Interviewer: The target is CRISPR-associated endoribonuclease Cas2 from an Acholeplasmataceae bacterium.

Target sequence: MYIIVSYDVNACRCNKVNKILKKYLFNIHNSVFEGELTNKQYLNLKNELYKTIHFDEDRVIFYLMLSNKYIRKEYMGEKVEINCLY

Starting binder sequence: SKKRKEFLKLAKHLLKKQERHVQKILDENEDADESKLEEVAKIIIEVMKFFKEIIVDLRRAYLRQ

Backbone model:
Amino acid sequence: MYIIVSYDVNACRCNKVNKILKKYLFNIHNSVFEGELTNKQYLNLKNELYKTIHFDEDRVIFYLMLSNKYIRKEYMGEKVEINCLY
Amino acid sequence: SKKRKEFLKLAKHLLKKQERHVQKILDENEDADESKLEEVAKIIIEVMKFFKEIIVDLRRAYLRQ
């Protein structure tokens, strides 16, 4: 699958998150990474990030192209549902 | 400003990646008959939507700050 990852995490965790992402992906800009991963590699990446980020203040966005027909956007950490939250 | 220049640089990189994905789809379907061409066009549009969403999200992050 082709993947782009962006993150917005507390500065004290930026270096660790960056190191984790560099094991799997290429850094194309500050907090933006890209590359191709297998499903297993993606799950391993998520697990390492899950153990590292603070869900109440950190945010990671995954943009996934699983196939040319299946495009997904996934969040980790701070996420507000925008739908009918009034 | 520096953030605007960095956004444009990143957007240019993403557009190059979009082109590579579209070209791969075209290469993989160069023998497609007329009935498959509409499906190929739909797939190309989905790739374009993928990169558009990323560029839109990055615009909000880089230019809103």

Every structure and outcome here is a computed prediction, not a laboratory measurement.

The binder's H13 touches target I28 and hydrogen-bonds to E34, while its I54 rests against target I4 and Y63. Does H13Y with I54A tend to improve or spoil binding?

Designer: It tends to spoil predicted binding. Tyrosine keeps histidine's contacts, but alanine no longer reaches I4. Binder F50 and F51 now touch that residue, perhaps without making up for the lost bulk.

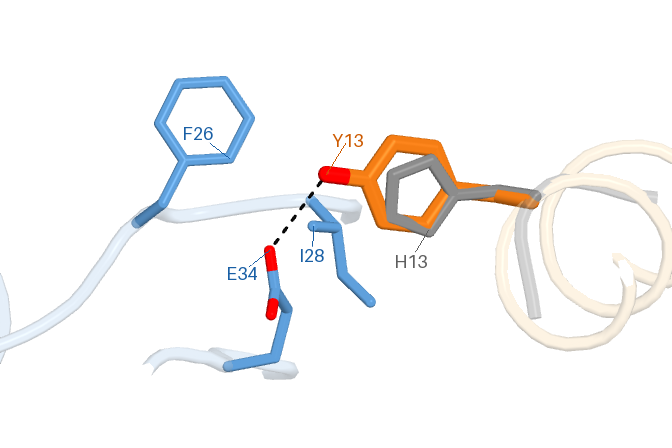
H13Y near target F26, I28 and E34, with the old side chain gray, the new one orange and target residues blue. Throughout, dashed lines are the polar contacts of just the one model drawn; the text counts only contacts that most of the models share.

Interviewer: Binder E6 touches target H29, and binder F50 nestles among target Y2, Y63, L64, M65 and I71. With E6Y and F50Y, does it hold on any differently?

Designer: Yes, it is predicted to lose some hold. Both keep their contacts, and Y50 adds hydrogen bonds to the target backbone at I4 and Y63. Burying a hydroxyl may cost more than those bonds repay, though either replacement could be responsible.

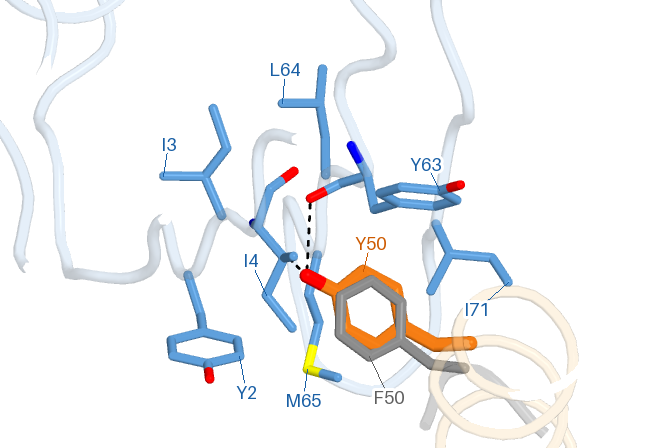
F50Y among target Y2, I4, Y63, L64, M65 and I71.

Interviewer: L10, on the binder's first helix, lies against target I28 and H29. Would it bind better or worse after L10F?

Designer: Worse, by prediction. The ring also reaches target V32, but may fit less comfortably than leucine.

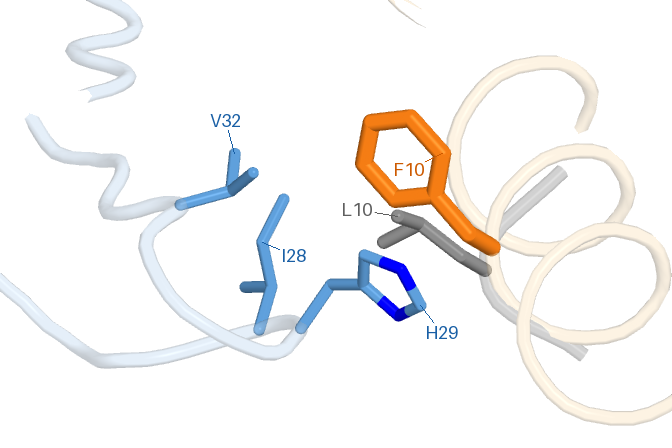
L10F beside target I28, H29 and V32.

Interviewer: Binder Y62 hydrogen-bonds to target H29. How does Y62F, with F50S in the hydrophobic cluster around target Y63 and M65, change affinity?

Designer: It is expected to lower it sharply, and no reliable bound arrangement emerges. Losing F50's ring is the likeliest cause, although Y62 also loses its hydroxyl.

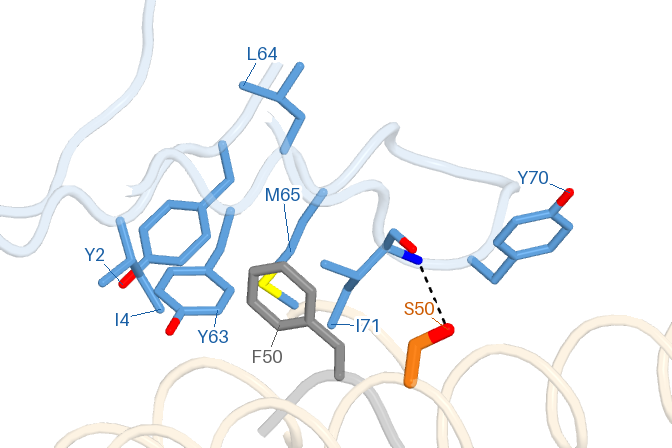
F50S with target Y2, Y63, L64, M65 and I71.

Interviewer: Binder H21 touches target Y2 and M65, binder E6 meets target H29, and binder E38 has no lasting contact. Is binding worse or better with E6A, H21F and E38A?

Designer: Better in the prediction, making this the best design so far. A6 only grazes target H29 and N30, and A38 stays clear. F21 keeps histidine's partners and may suit their nonpolar surfaces better, but the credit cannot be separated.

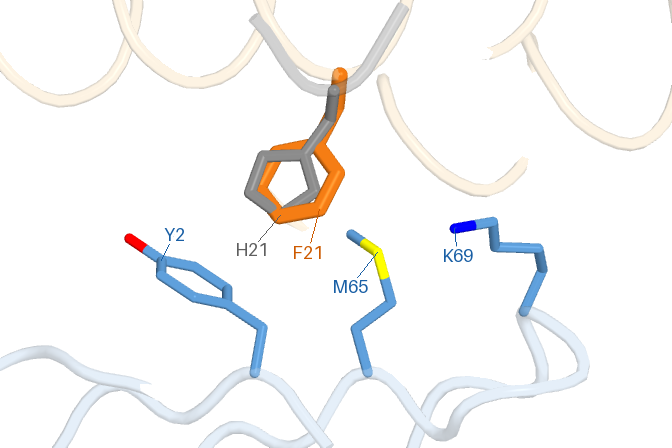
H21F near target Y2, M65 and K69.

Interviewer: Binder K17 forms a salt bridge with target E34. Does K17R tend to improve or spoil binding?

Designer: It tends to improve modelled binding, so it is carried forward. Arginine keeps the bridge and also lies against E34, probably helped by its broad, flat charged group.

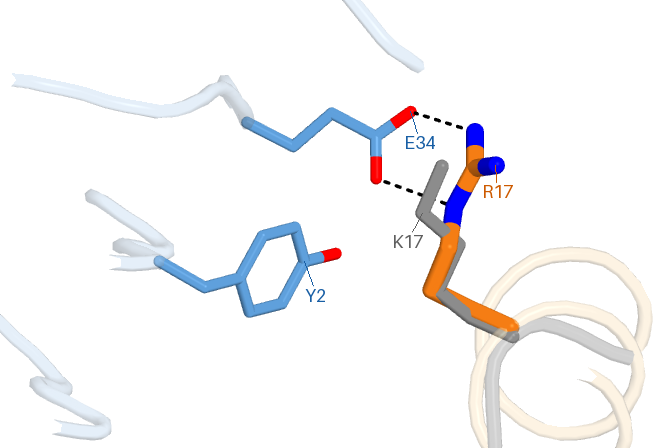
K17R beside target Y2 and E34.

Interviewer: Binder E53 pairs with the charge of target K73. Does the E53Q variant hold on any differently?

Designer: Not really; predicted binding is similar, and E53 stays. Glutamine only brushes target Y63 and K73, while binder F51 gains contact with target M65. The salt bridge seems dispensable.

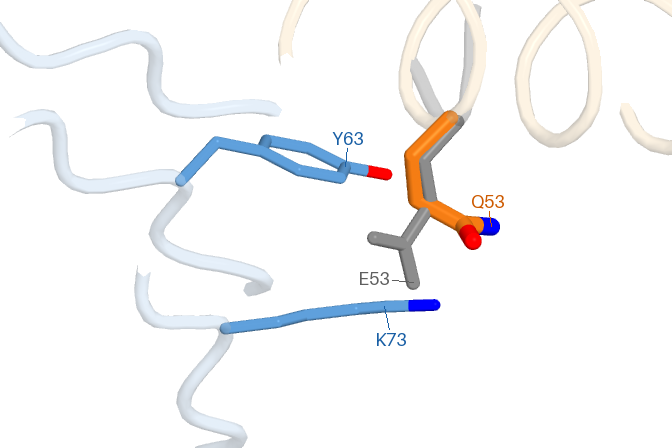
E53Q beside target Y63 and K73.

Interviewer: Binder L58 just grazes target V32. Would binding be better or worse after L58F, together with H13Y beside target I28 and E34, and I54V over target I4 and Y63?

Designer: Worse, the prediction suggests. Y13 and V54 keep their partners, and F58 presses against target S6 and V32. Target H29 gains binder Y62 but loses binder K9 and L10, so the ring may shift how the binder sits.

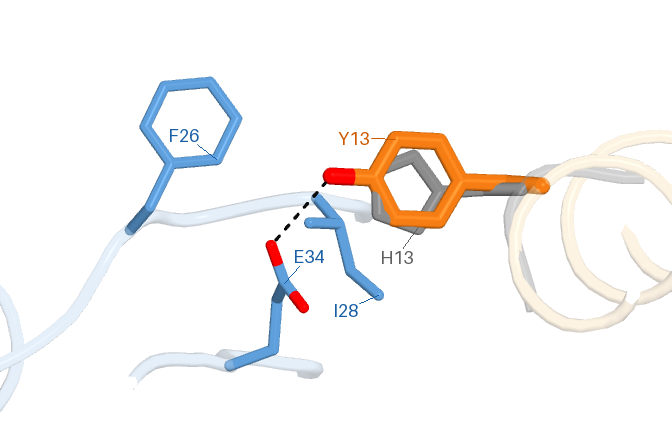
H13Y with target F26, I28 and E34.

Interviewer: Binder E46 skims target K69 and I71. How does E46Q change affinity when paired with H13Y, at the contact with target I28 and E34?

Designer: It probably raises it, as modelled, and both join the best design so far. Y13 keeps the hydrogen bond to E34 and Q46 remains peripheral, so the contacts don't explain the gain. The earlier losses with H13Y may reflect its companions.

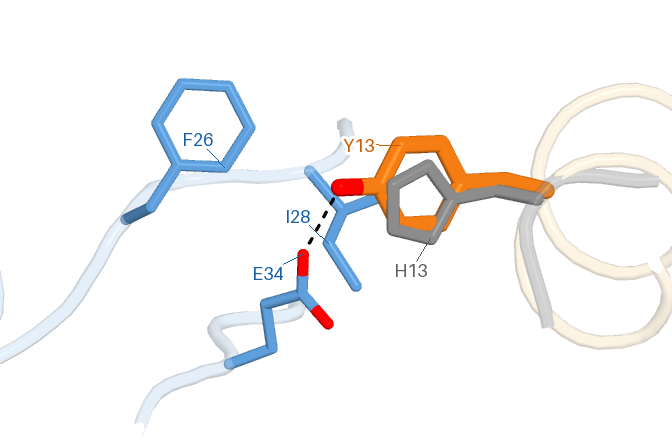
H13Y alongside target F26, I28 and E34.

Interviewer: Binder I43 leans on target K69. Is binding worse or better with I43D, plus L58F at the faint contact with target V32?

Designer: Predicted binding is worse, despite a new salt bridge from D43 to K69. F58 again meets target S6 and V32, and binder K9 loses target H29. The bridge may not offset that disturbance.

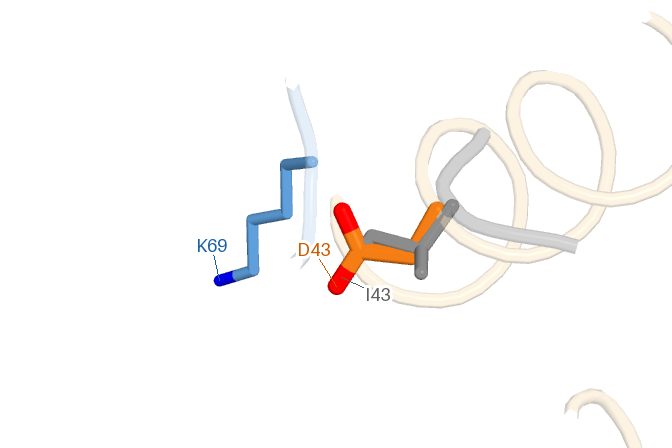
I43D beside target K69.

Interviewer: Binder A61 has no stable contact, E53 bridges to target K73, and binder L58 skims target V32. Do E53M, L58F and A61M tend to improve or spoil binding?

Designer: They tend to spoil computed binding. M53 touches K73 without a charge pair, M61 reaches target I61, and F58 meets target S6 and V32. Binder K9 and Y62 let go of target H29 and N30, which may outweigh the added packing.

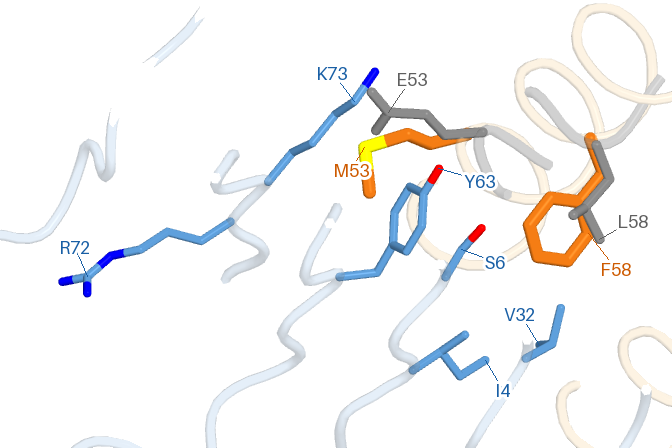
E53M and L58F with target S6, V32, Y63 and K73.

Interviewer: With only L58F, replacing that light touch on target V32, does the binder hold on any differently?

Designer: Yes, its predicted hold is far weaker. The ring again contacts target S6 and V32, while binder K9 and Y62 lose target H29 and N30. This isolates L58F as harmful, plausibly because its bulk displaces neighbors. Why the combinations suffer less is unclear.

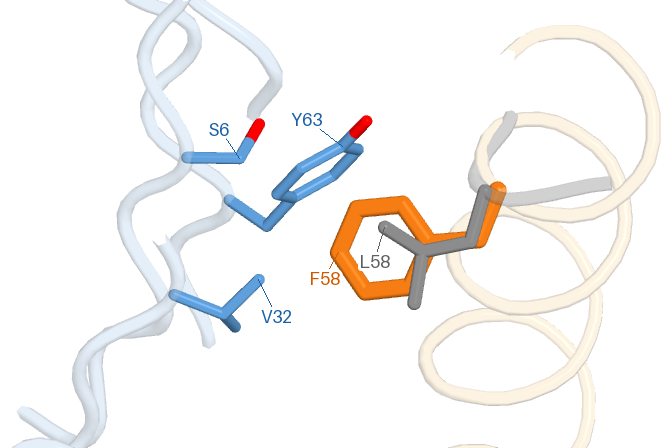
L58F near target S6, V32 and Y63.

Interviewer: Neither K24 in the binder's first helix nor E30 in its loop steadily contacts the target. Would it bind better or worse after K24Q and E30A?

Designer: Neither; it is expected to be similar, and the variant is not kept. Both positions remain off the interface, which probably explains it, although binder V47 loses target M65.

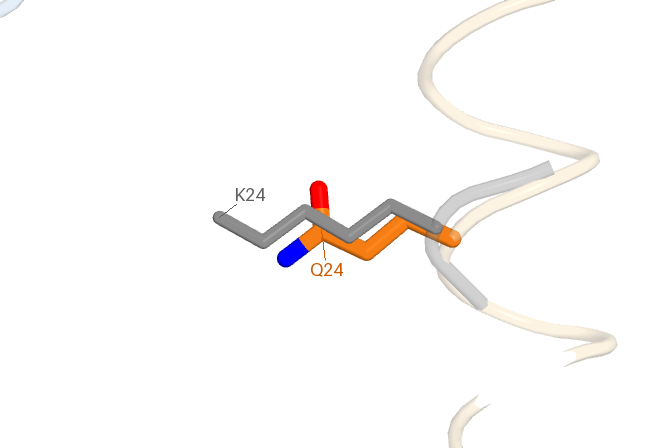
K24Q, with no target residue close enough to draw.

Interviewer: Binder E19 has no lasting partner on the target. How does E19R, plus I43D against target K69 and L58F near target V32, change affinity?

Designer: It probably lowers it, as modelled. R19 stays clear, while D43 bridges to K69 and touches target N68. F58 meets target S6 and V32, and binder K9 and Y62 lose their former partners, so the ring is again the likely cause.

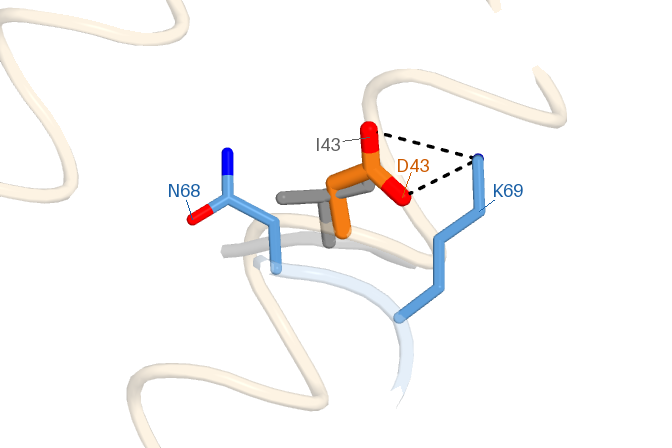
I43D beside target N68 and K69.

Interviewer: Binder K9 touches target H29, binder K49 grazes target I71, and binder I54 covers target I4 and Y63. Is binding worse or better with K9Q, K49L and I54A?

Designer: Predicted binding is far worse. Q9 leaves H29, A54 loses I4, and L49 remains marginal. Both variants containing I54A fare worse, suggesting that bulk matters there, though neither isolates it.

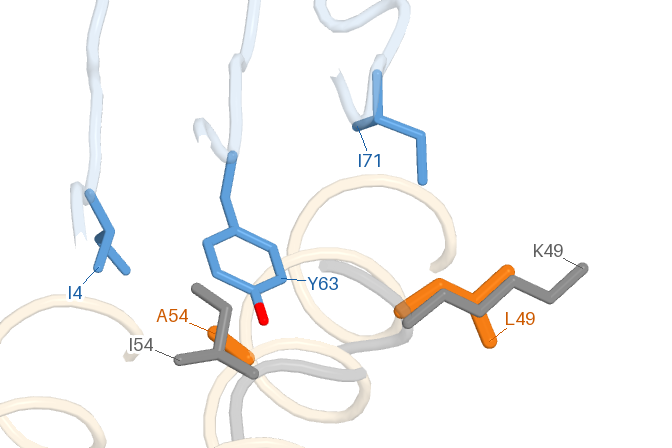
I54A and K49L with target I4, Y63 and I71.

Interviewer: Binder D57 hydrogen-bonds to target Y63 and bridges to K73. Does D57V tend to improve or spoil binding alongside K9L at target H29 and Q46Y near target K69 and I71?

Designer: It spoils predicted binding badly. L9 keeps H29 and Y46 rests on K69. V57 still touches Y63 but loses both polar interactions, a plausible explanation, though any of the three replacements could contribute.

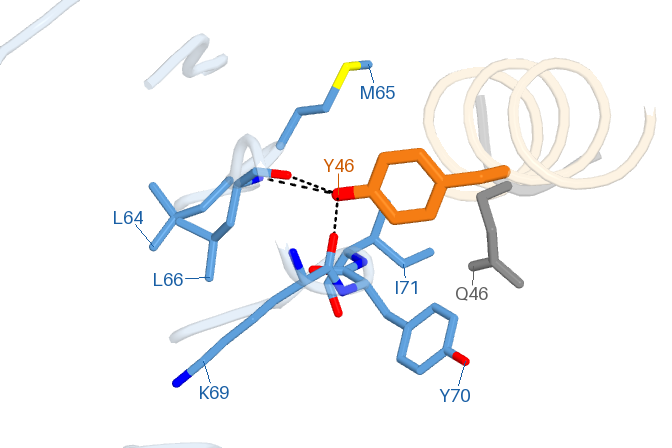
Q46Y near target M65, K69 and I71.

Interviewer: Which design is best overall?

Designer: The one carrying E6A, H13Y, K17R, H21F, E38A and E46Q, predicted to bind far better than the start: SKKRKAFLKLAKYLLKRQERFVQKILDENEDADESKLAEVAKIIIQVMKFFKEIIVDLRRAYLRQ

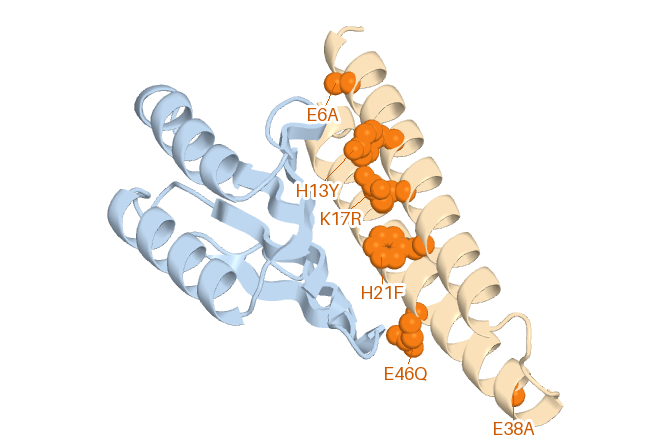
The final complex, with the target pale blue, the binder pale orange and changed side chains as orange spheres.

Interviewer: What does this target want from a binder?

Designer: The predictions favor hydrophobic cover for its strands: binder F21, F50, F51 and I54 over target Y2, I4, Y63 and M65. Around that, they favor binder Y13 and R17 pairing with target E34, binder D57 with target Y63 and K73, and binder K9, L10 and Y62 along target I28 to N30. They disfavor phenylalanine at binder positions 10 and 58 and, less certainly, a polar residue at 50, alanine at 54 or valine at 57.